# Substitutions in a minibinder against integration host factor subunit alpha

The target was integration host factor subunit alpha from Pseudomonadota.

Target sequence: MSKTVTKNDLIQVVIDNSTLTRQDAYKLVEDFFDVMTKSLEDGDEVKVSGFGNFILRDKNPRVGRNPKTKEEFPISARRVVSFHTSNLLKEQIKDYKPE

Starting binder sequence: SLLAEVLRTGSSEALERYRSALEDLSREARRDGGRGRTRLNALLSEFFQSLERLSSSDARKLAAAMAAAMIEEFGVDDESKRQLERFIRAAQQ

Structure prediction before any mutation:
């Protein structure tokens, strides 16, 4: 039975393909996500060649209005990440045949 | 490169040099803009590409693990989440 894929599986890939301990592989992975998060928070695009692009977008802040009273009230903005997959990744996934 | 040395040796000293370089580059990206961001993105791309080259029989596992980690770490919009989940499922077939 397949298990749910998680961030720990990425750490395992690092361990399997290096001489790092699990602790050091965890630190390496954590650092990459921290750096990506900070870039996104600054409004920058994160481009990972061979995988895809990420950009943090603000959901448009809106002003709601009570139609009876005409009073306005804010609808808070929020930040979400948009992901755009690379063509290379699409080709790798679609052509792969499991054994 | 610093990353290749880390992956090959597992040295604590190499890891600390690499982590320090990441932090310095992140700070420079915040100050200088374009050139620092380009270098930072190149270093992030090197991470994925280096693992992909080393784990060619595990490339689908790498892609699925990256997608899952992105969903866990980022508040992705609904369309992006569906796309990443689709790739995870396809990679597990």
């Amino acid at each position: 039975m397949s298990k749910t894929v998680t961030k720990n599986d990425l750490i395992q890939v690092v361990i399997d393909n290096s001489t790092l301990t699990r602790q050091d592989a965890y630190k390496l992975v954590e650092d990459f996500f921290d750096v990506m998060t900070k870039s996104l928070e600054d409004g920058d695009e994160v481009k990972v060649s061979g995988f895809g692009n990420f950009i943090l977008r603000d959901k448009n802040p809106r002003v709601g209005r009570n139609p009876k009273t005409k009073e306005e009230f804010p609808i808070s903005a929020r930040r979400v990440v948009s992901f755009h997959t690379s063509n290379l990744l699409k080709e790798q996934i679609k052509d792969y045949k499991p054994e | 490169s610093l990353l290749a040395e880390v992956l090959r040796t597992g040295s604590s000293e190499a890891l600390e040099r690499y982590r320090s370089a990441l932090e310095d580059l992140s700070r420079e990206a915040r100050r200088d803009g374009g050139r620092g961001r380009t270098r930072l993105n190149a270093l992030l791309s090197e991470f994925f590409q280096s693992l992909e080259r080393l784990s060619s029989s595990d490339a689908r596992k790498l892609a699925a693990a990256m997608a899952a980690a992105m969903i866990e770490e980022f508040g992705v919009d609904d369309e992006s989440k569906r796309q990443l989940e689709r790739f995870i499922r396809a990679a597990q077939q």

All structures and outcomes were computed rather than measured, with each effect judged by comparing predicted interfaces.

## Helix 3 and the flanking contacts

The first design combined Leu3Glu, Phe48Leu and Val76Ala. In the starting binder, Leu3 touched target Leu28, Phe48 lay against target Val48, Gly50 and Phe51, and Val76 met target Val81. Predicted binding was much weaker, and no reliable pose emerged. Disturbing several hydrophobic contacts together probably cost too much, and the start remained the parent, the best design so far.

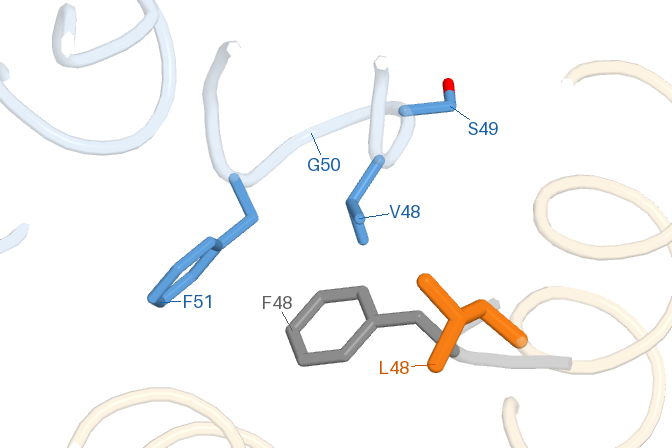
Phe48Leu, with the old side chain in gray, the new one in orange, and target Val48, Ser49, Gly50 and Phe51 in blue. These views use one predicted model apiece and draw its polar contacts as dashes; the description keeps to bonds found in a majority of the models.

Leu44Glu and Leu84Ile replaced leucines that contacted, respectively, target Phe32, Val35 and Met36, and target Phe83. The pair was predicted to destabilize the complex greatly. The binder could not be placed with confidence, plausibly because a charge now faced a nonpolar patch.

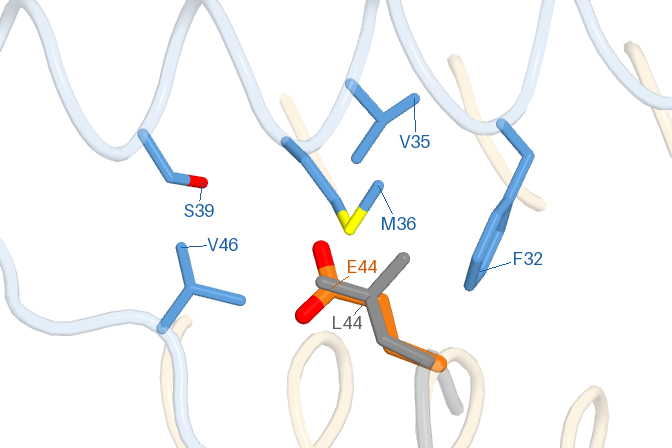
Leu44Glu beside target Phe32, Val35 and Met36.

Next came Ser57Pro, Gln83Ala and Ile88Val. Ser57 had no regular partner, Gln83 grazed target Phe83, and Ile88 touched target Val5. Predicted binding was essentially unchanged, so the parent stayed. Val88 still reached target Val5, and the other two positions remained peripheral, which may explain the tolerance.

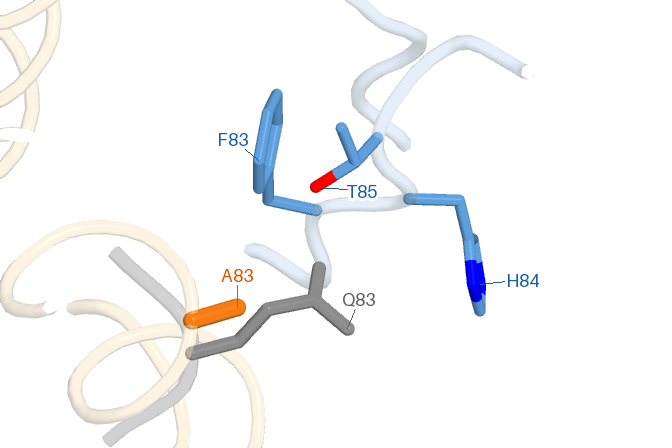
Gln83Ala near target Phe83, His84 and Thr85.

Arg30Ala, Leu43Ile and Ala67Phe altered a salt bridge partner of target Asp42, a leucine outside the interface, and an alanine just reaching target Phe51. Binding was predicted to be far weaker, with an uncertain pose. Either the missing charge or crowding by the new ring could have been responsible.

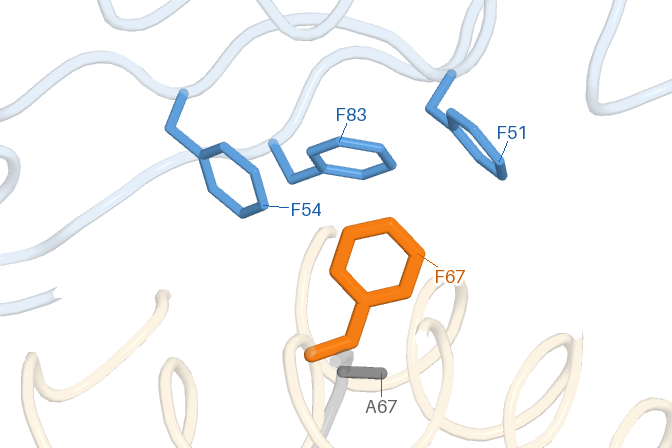
Ala67Phe with target Phe51, Phe54 and Phe83.

## Along helices 3 and 4

Phe47Tyr came with Arg60Ile and Glu73Met. Phe47 touched target Leu28 and Phe32, Arg60 hydrogen-bonded to the backbone of target Gln92, and Glu73 formed a salt bridge with target Lys7. Predicted binding weakened. Tyr47 kept the same neighbors, but the hydrogen bond and salt bridge disappeared, suggesting that nonpolar contact alone did not replace them.

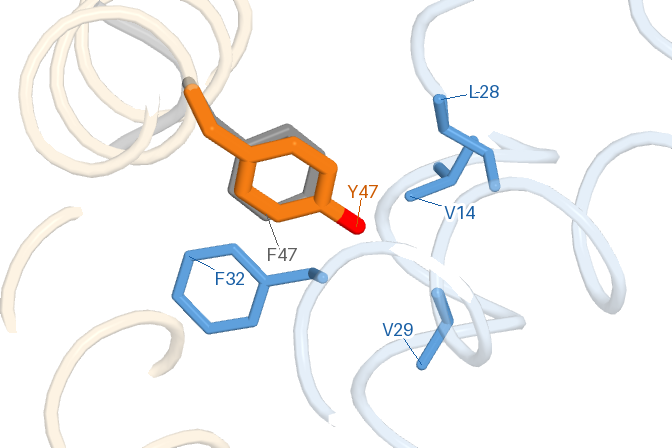
Phe47Tyr next to target Leu28 and Phe32.

Another design carried Gln49Thr, Ala67Met and Phe74Trp. Gln49 and Ala67 lightly touched target Ser49 and Phe51, while Phe74 sat among target Phe33, Met36, Thr37, Leu40 and Val81. The set was predicted to destabilize the complex. Trp74 hydrogen-bonded to target Thr37 and Met67 reached target Phe51 and Leu89, yet helix 3 lost contact with target Gly50 and Val14. The bulky indole may have shifted the binder.

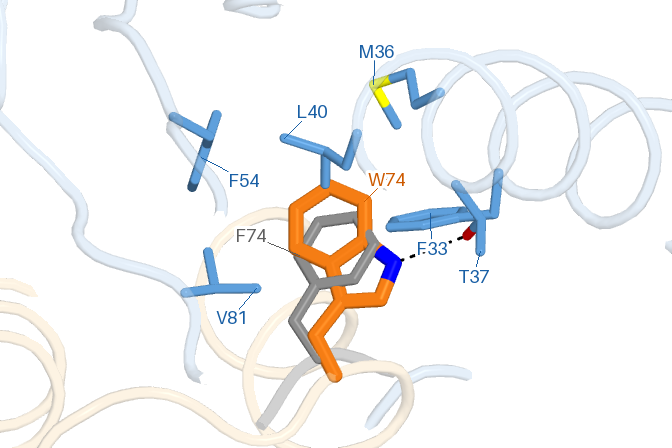
Phe74Trp among target Phe33, Met36, Thr37 and Phe54.

Leu44Met and Glu72Tyr changed the leucine facing target Phe32, Val35 and Met36 and a glutamate hydrogen-bonded to the backbone of target Lys7. Much weaker binding was predicted. Without a trustworthy pose, the loss could not be traced to either substitution.

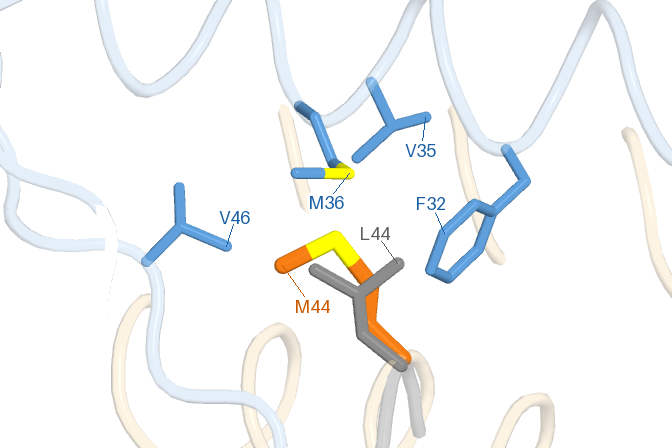
Leu44Met facing target Phe32, Val35 and Met36.

Leu40Gln, Phe47Val and Gln49Ser followed. Leu40 had rested on target Val35 and Phe47 on target Leu28 and Phe32, while Gln49 skimmed target Ser49. Modelled binding was weaker than the parent's. Gln40 added a hydrogen bond to target Ser39, but Val47 made no lasting contact, probably being too short to span the gap.

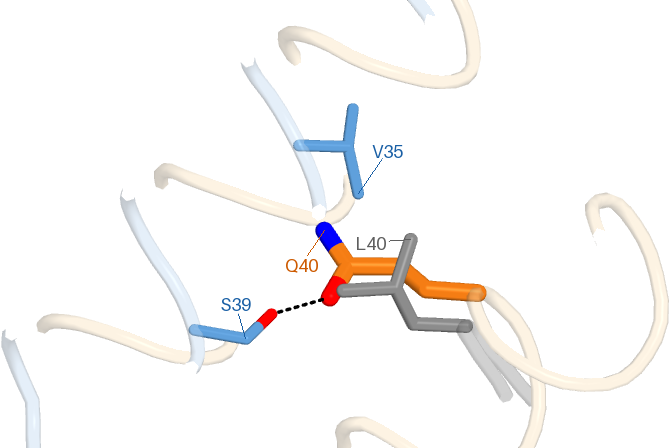
Leu40Gln beside target Val35 and Ser39.

Leu7Ile, Leu62Val and Ala65Val introduced beta-branched side chains. Leu7 had shared a backbone hydrogen bond with target Thr19, Leu62 brushed target Leu10 and Val13, and Ala65 met target Asp9 and Leu10. Together they were predicted to destabilize the complex. Val65 gained target Val5, but Ile7 lost the hydrogen bond and Val62 fell out of contact. Branching near the backbone may have suited these helices poorly.

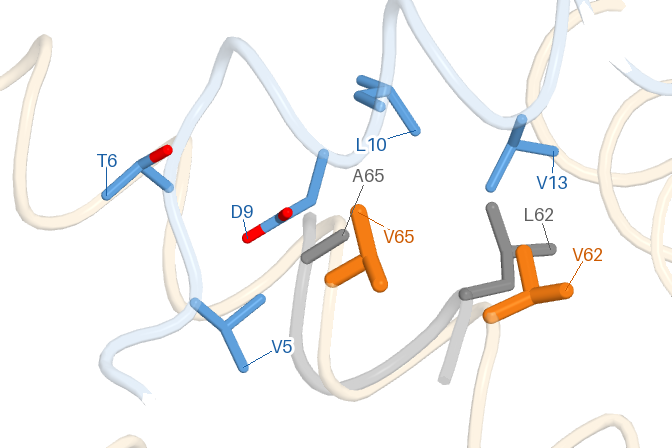
Ala65Val and Leu62Val near target Val5, Asp9, Leu10 and Val13.

## Around target Phe51

Arg30Met, Phe48Leu and Ser57Asp replaced the arginine paired with target Asp42, the ring lying on target Val48, Gly50 and Phe51, and a free loop serine. Predicted binding fell sharply, leaving no dependable pose. Both Phe48Leu and the removal of Arg30 had featured in earlier large losses, so either might have mattered.

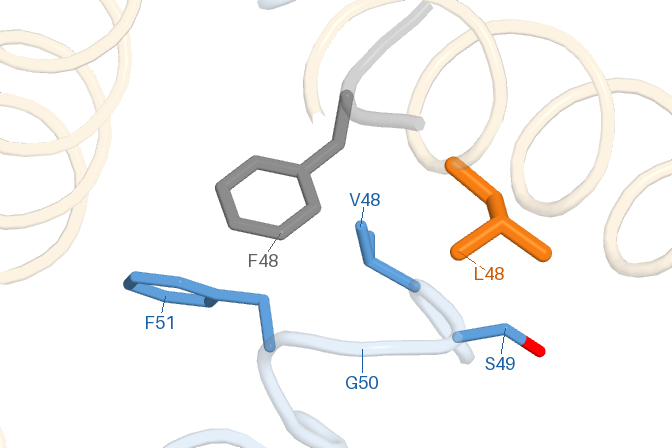
Phe48Leu, overlaid on the parent's pose, with target Val48, Gly50 and Phe51.

Phe48Tyr changed that same ring and came with Phe87Leu, whose old side chain touched target Ile93. Predicted binding was stronger, and this design became the parent. Tyr48 retained the ring's contacts, while Leu87 reached target Phe51 and Leu89 as well as Ile93. Keeping a flat aromatic face while extending nearby packing probably helped, though neither substitution was tested alone.

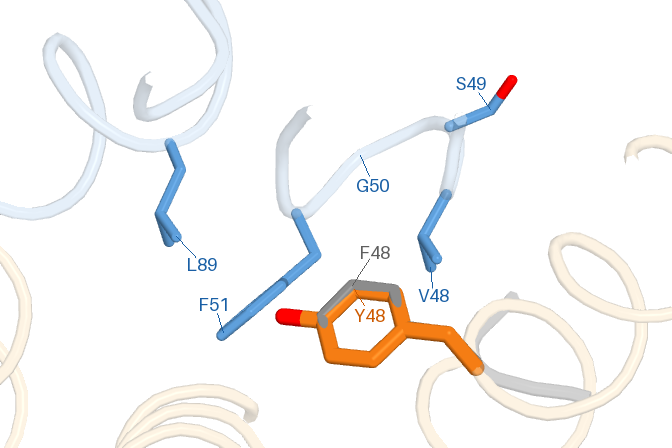
Phe48Tyr with target Val48, Gly50, Phe51 and Leu89.

## The target's N-terminal half and the loop after binder helix 4

Ala64Met and Ala69Ile enlarged an alanine at the edge of target Val5 and another against target Lys7 and Phe33. The pair was predicted to destabilize the complex. Ile69 added target Thr6 and Leu10, but Met64 found no stable partner and other helix 4 contacts slipped, perhaps because the added bulk displaced the helix.

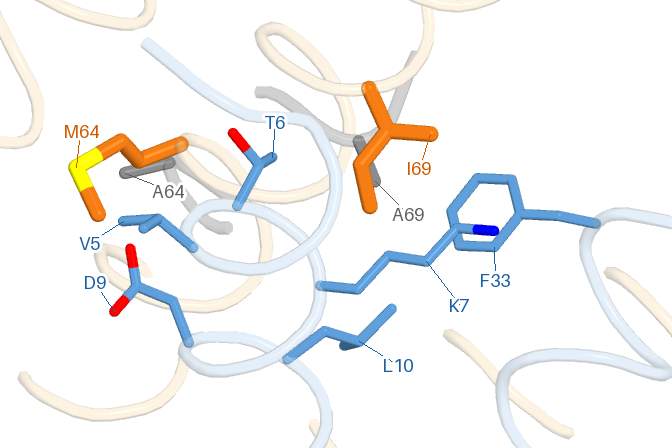
Ala69Ile and Ala64Met near target Val5, Lys7, Leu10 and Phe33.

Gly75Ser and Gln93Arg involved a glycine hydrogen-bonded to target Val81 and a terminal glutamine grazing target Tyr96 and Glu99. Predicted binding stayed about level, and neither was kept. Arg93 settled against target Tyr96, and Ser75 preserved the hydrogen bond, presumably because it needed only backbone atoms.

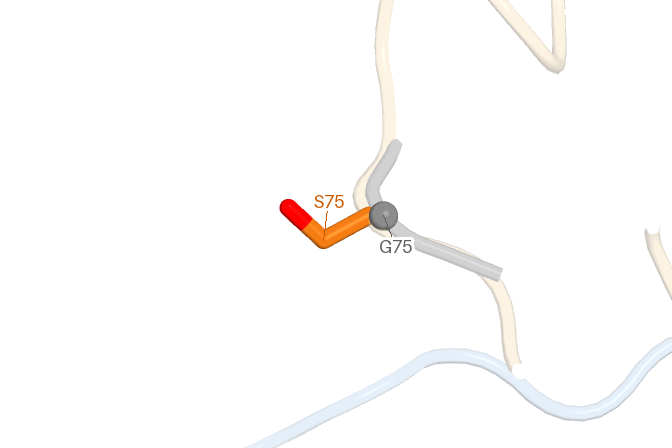
Gly75Ser, with no target residue near enough to be drawn.

Arg19Leu was paired with Leu51Glu. Arg19 had formed a salt bridge with target Asp31 close to the positive target Lys27, and Leu51 touched target Val14. The prediction was for weaker binding. Leu19 contacted target Lys27, Leu28 and Asp31, while Glu51 only brushed target Asn17. Losing the salt bridge and a hydrophobic contact apparently outweighed any relief of repulsion.

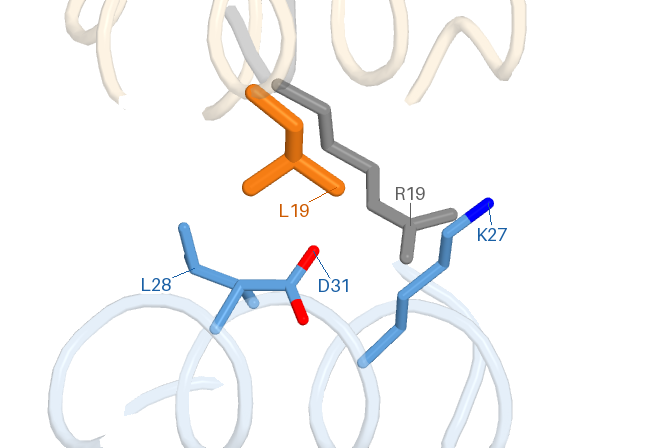
Arg19Leu beside target Lys27, Leu28 and Asp31.

Ser26Leu, Ala67Met and Phe74Leu were tried together. Ser26 lacked a consistent partner, Ala67 just reached target Phe51, and Phe74 occupied the patch around target Met36 and Leu40. This combination was predicted to stabilize the complex and became the parent. Leu26 met target Val35, Lys38 and Ser39, Met67 lay against target Phe51, and Leu74 touched target Met36, Leu40 and Phe54. Since Met67 had also appeared in the unfavorable Trp74 design, the smaller residue at 74 or the new contacts at 26 may have made the difference.

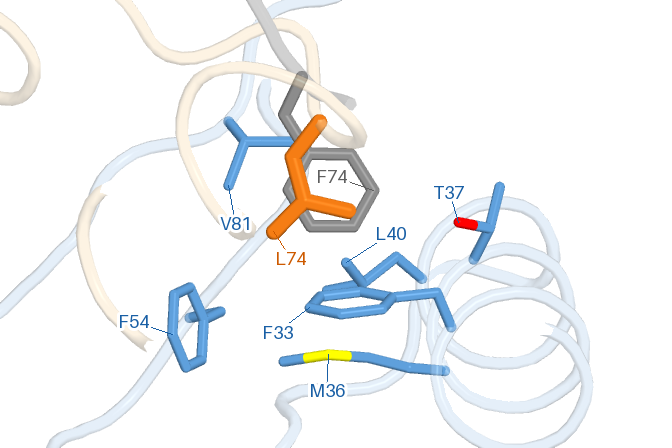
Phe74Leu among target Met36, Leu40 and Phe54.

## The hydrophobic center and its rim

Tyr48Val and Leu54Tyr replaced the ring on target Gly50 and Phe51 and the leucine on target Asn17. Predicted binding was weaker. Val48 touched target Val48 and Phe51 but not Gly50, and Tyr54 hardly reached target Asn17. This fitted a preference for an aromatic residue at binder position 48.

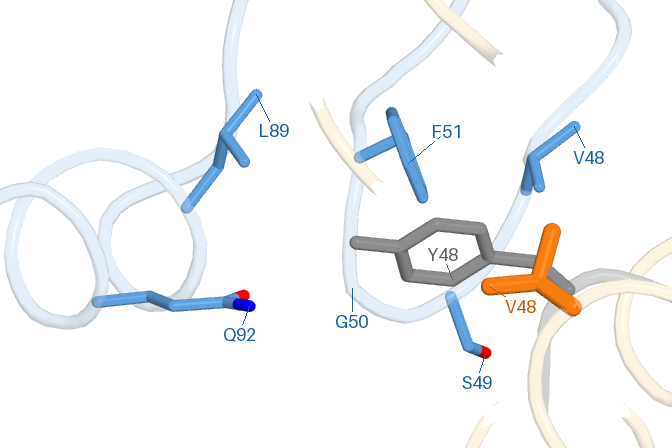
Tyr48Val with target Val48, Gly50 and Phe51.

Ala64Met returned alongside Ala68Val. Both alanines touched target Val5 in this parent, and Ala68 also met target Thr6. The substitutions were predicted to destabilize the complex. Val68 held its contacts, but Met64 only skimmed target Val5, and binder Glu72 lost its packing against target Lys7. Small residues seemed to let this face of helix 4 sit closer.

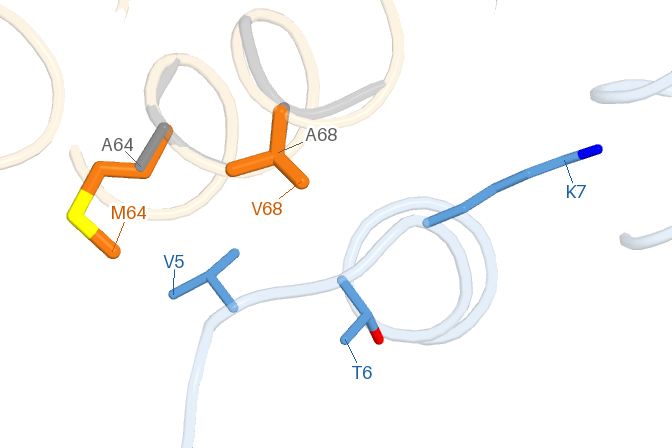
Ala68Val and Ala64Met beside target Val5, Thr6 and Lys7.

Ala63Gln was combined with Met70Ala. Ala63 lay at the fringe of target Phe51, Leu89 and Gln92, whereas Met70 contacted target Phe32, Phe33, Met36, Phe51 and Phe54. Stronger binding was predicted, and both were carried forward. Gln63 touched target Leu89 and hydrogen-bonded to target Gln92, binder Lys61 gained a salt bridge with target Asp16, and Ala70 kept only target Phe54. The polar gains may have compensated, but the contacts did not explain why so much packing was dispensable.

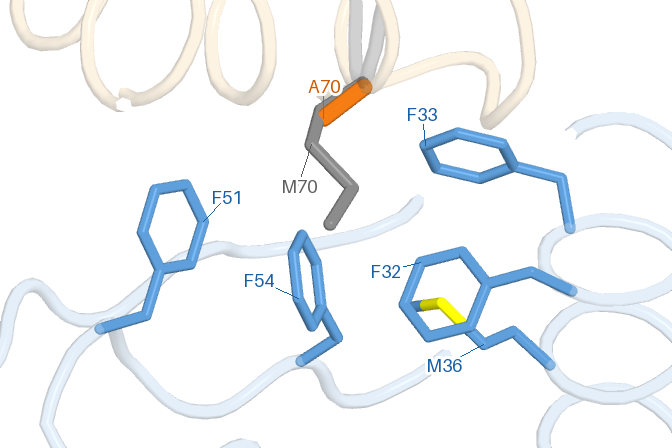
Met70Ala among target Phe32, Phe33, Met36, Phe51 and Phe54.

Leu54Arg and Leu84Met changed leucines resting on target Asn17 and Phe83. No clear change in binding was predicted, and the parent was retained. Arg54 hydrogen-bonded to the backbone of target Asn17 and Met84 stayed on target Phe83, while gains and losses elsewhere appeared to cancel.

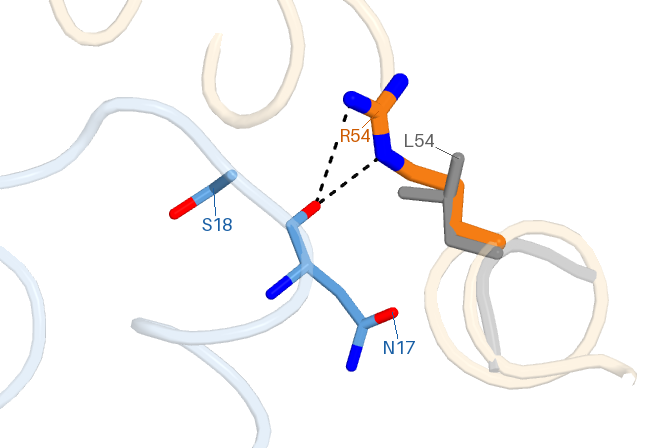
Leu54Arg near target Asn17 and Ser18.

## The whole interface

The best design carried Ser26Leu, Phe48Tyr, Ala63Gln, Ala67Met, Met70Ala, Phe74Leu and Phe87Leu. Its interface was modelled confidently, and its predicted binding was much stronger than that of the start.

Final binder sequence: SLLAEVLRTGSSEALERYRSALEDLLREARRDGGRGRTRLNALLSEFYQSLERLSSSDARKLQAAMMAAAIEELGVDDESKRQLERLIRAAQQ

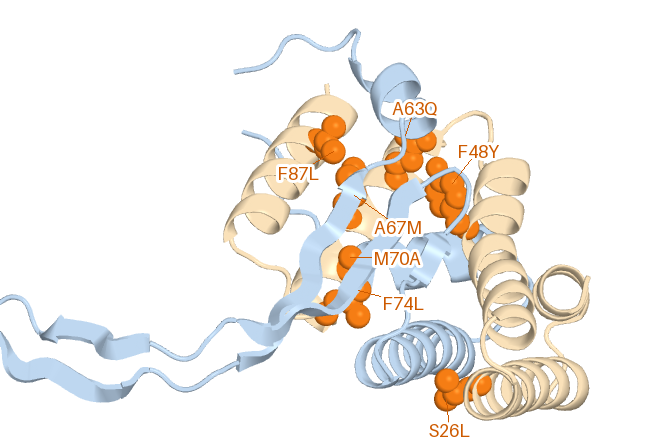
The final complex, with the target in pale blue, the binder in pale orange, and side chains that differ from the start as orange spheres.

Because substitutions came in groups, preferences at single positions remained inferences. The predictions favored a hydrophobic center on the binder, with leucine at 44 and phenylalanine at 47 against target Phe32, an aromatic ring at 48 over target Gly50 and Phe51, and methionine at 67 beside that same phenylalanine. Leucines at binder positions 26, 74 and 87 extended this surface. Alanines suited 64, 65, 68 and 69, where helix 4 passed the target's N-terminal segment, and alanine at 70 was accepted alongside Gln63.

Around that center, the predictions favored polar links from binder Arg19, Arg30 and Glu73 to target Asp31, Asp42 and Lys7, respectively, and from binder Arg60 and Gln63 to target Gln92. They disfavored designs that removed those salt bridges, put glutamate at 44 or 51, traded the rings at 47 or 48 for smaller aliphatic side chains, or introduced phenylalanine at 67 or tryptophan at 74.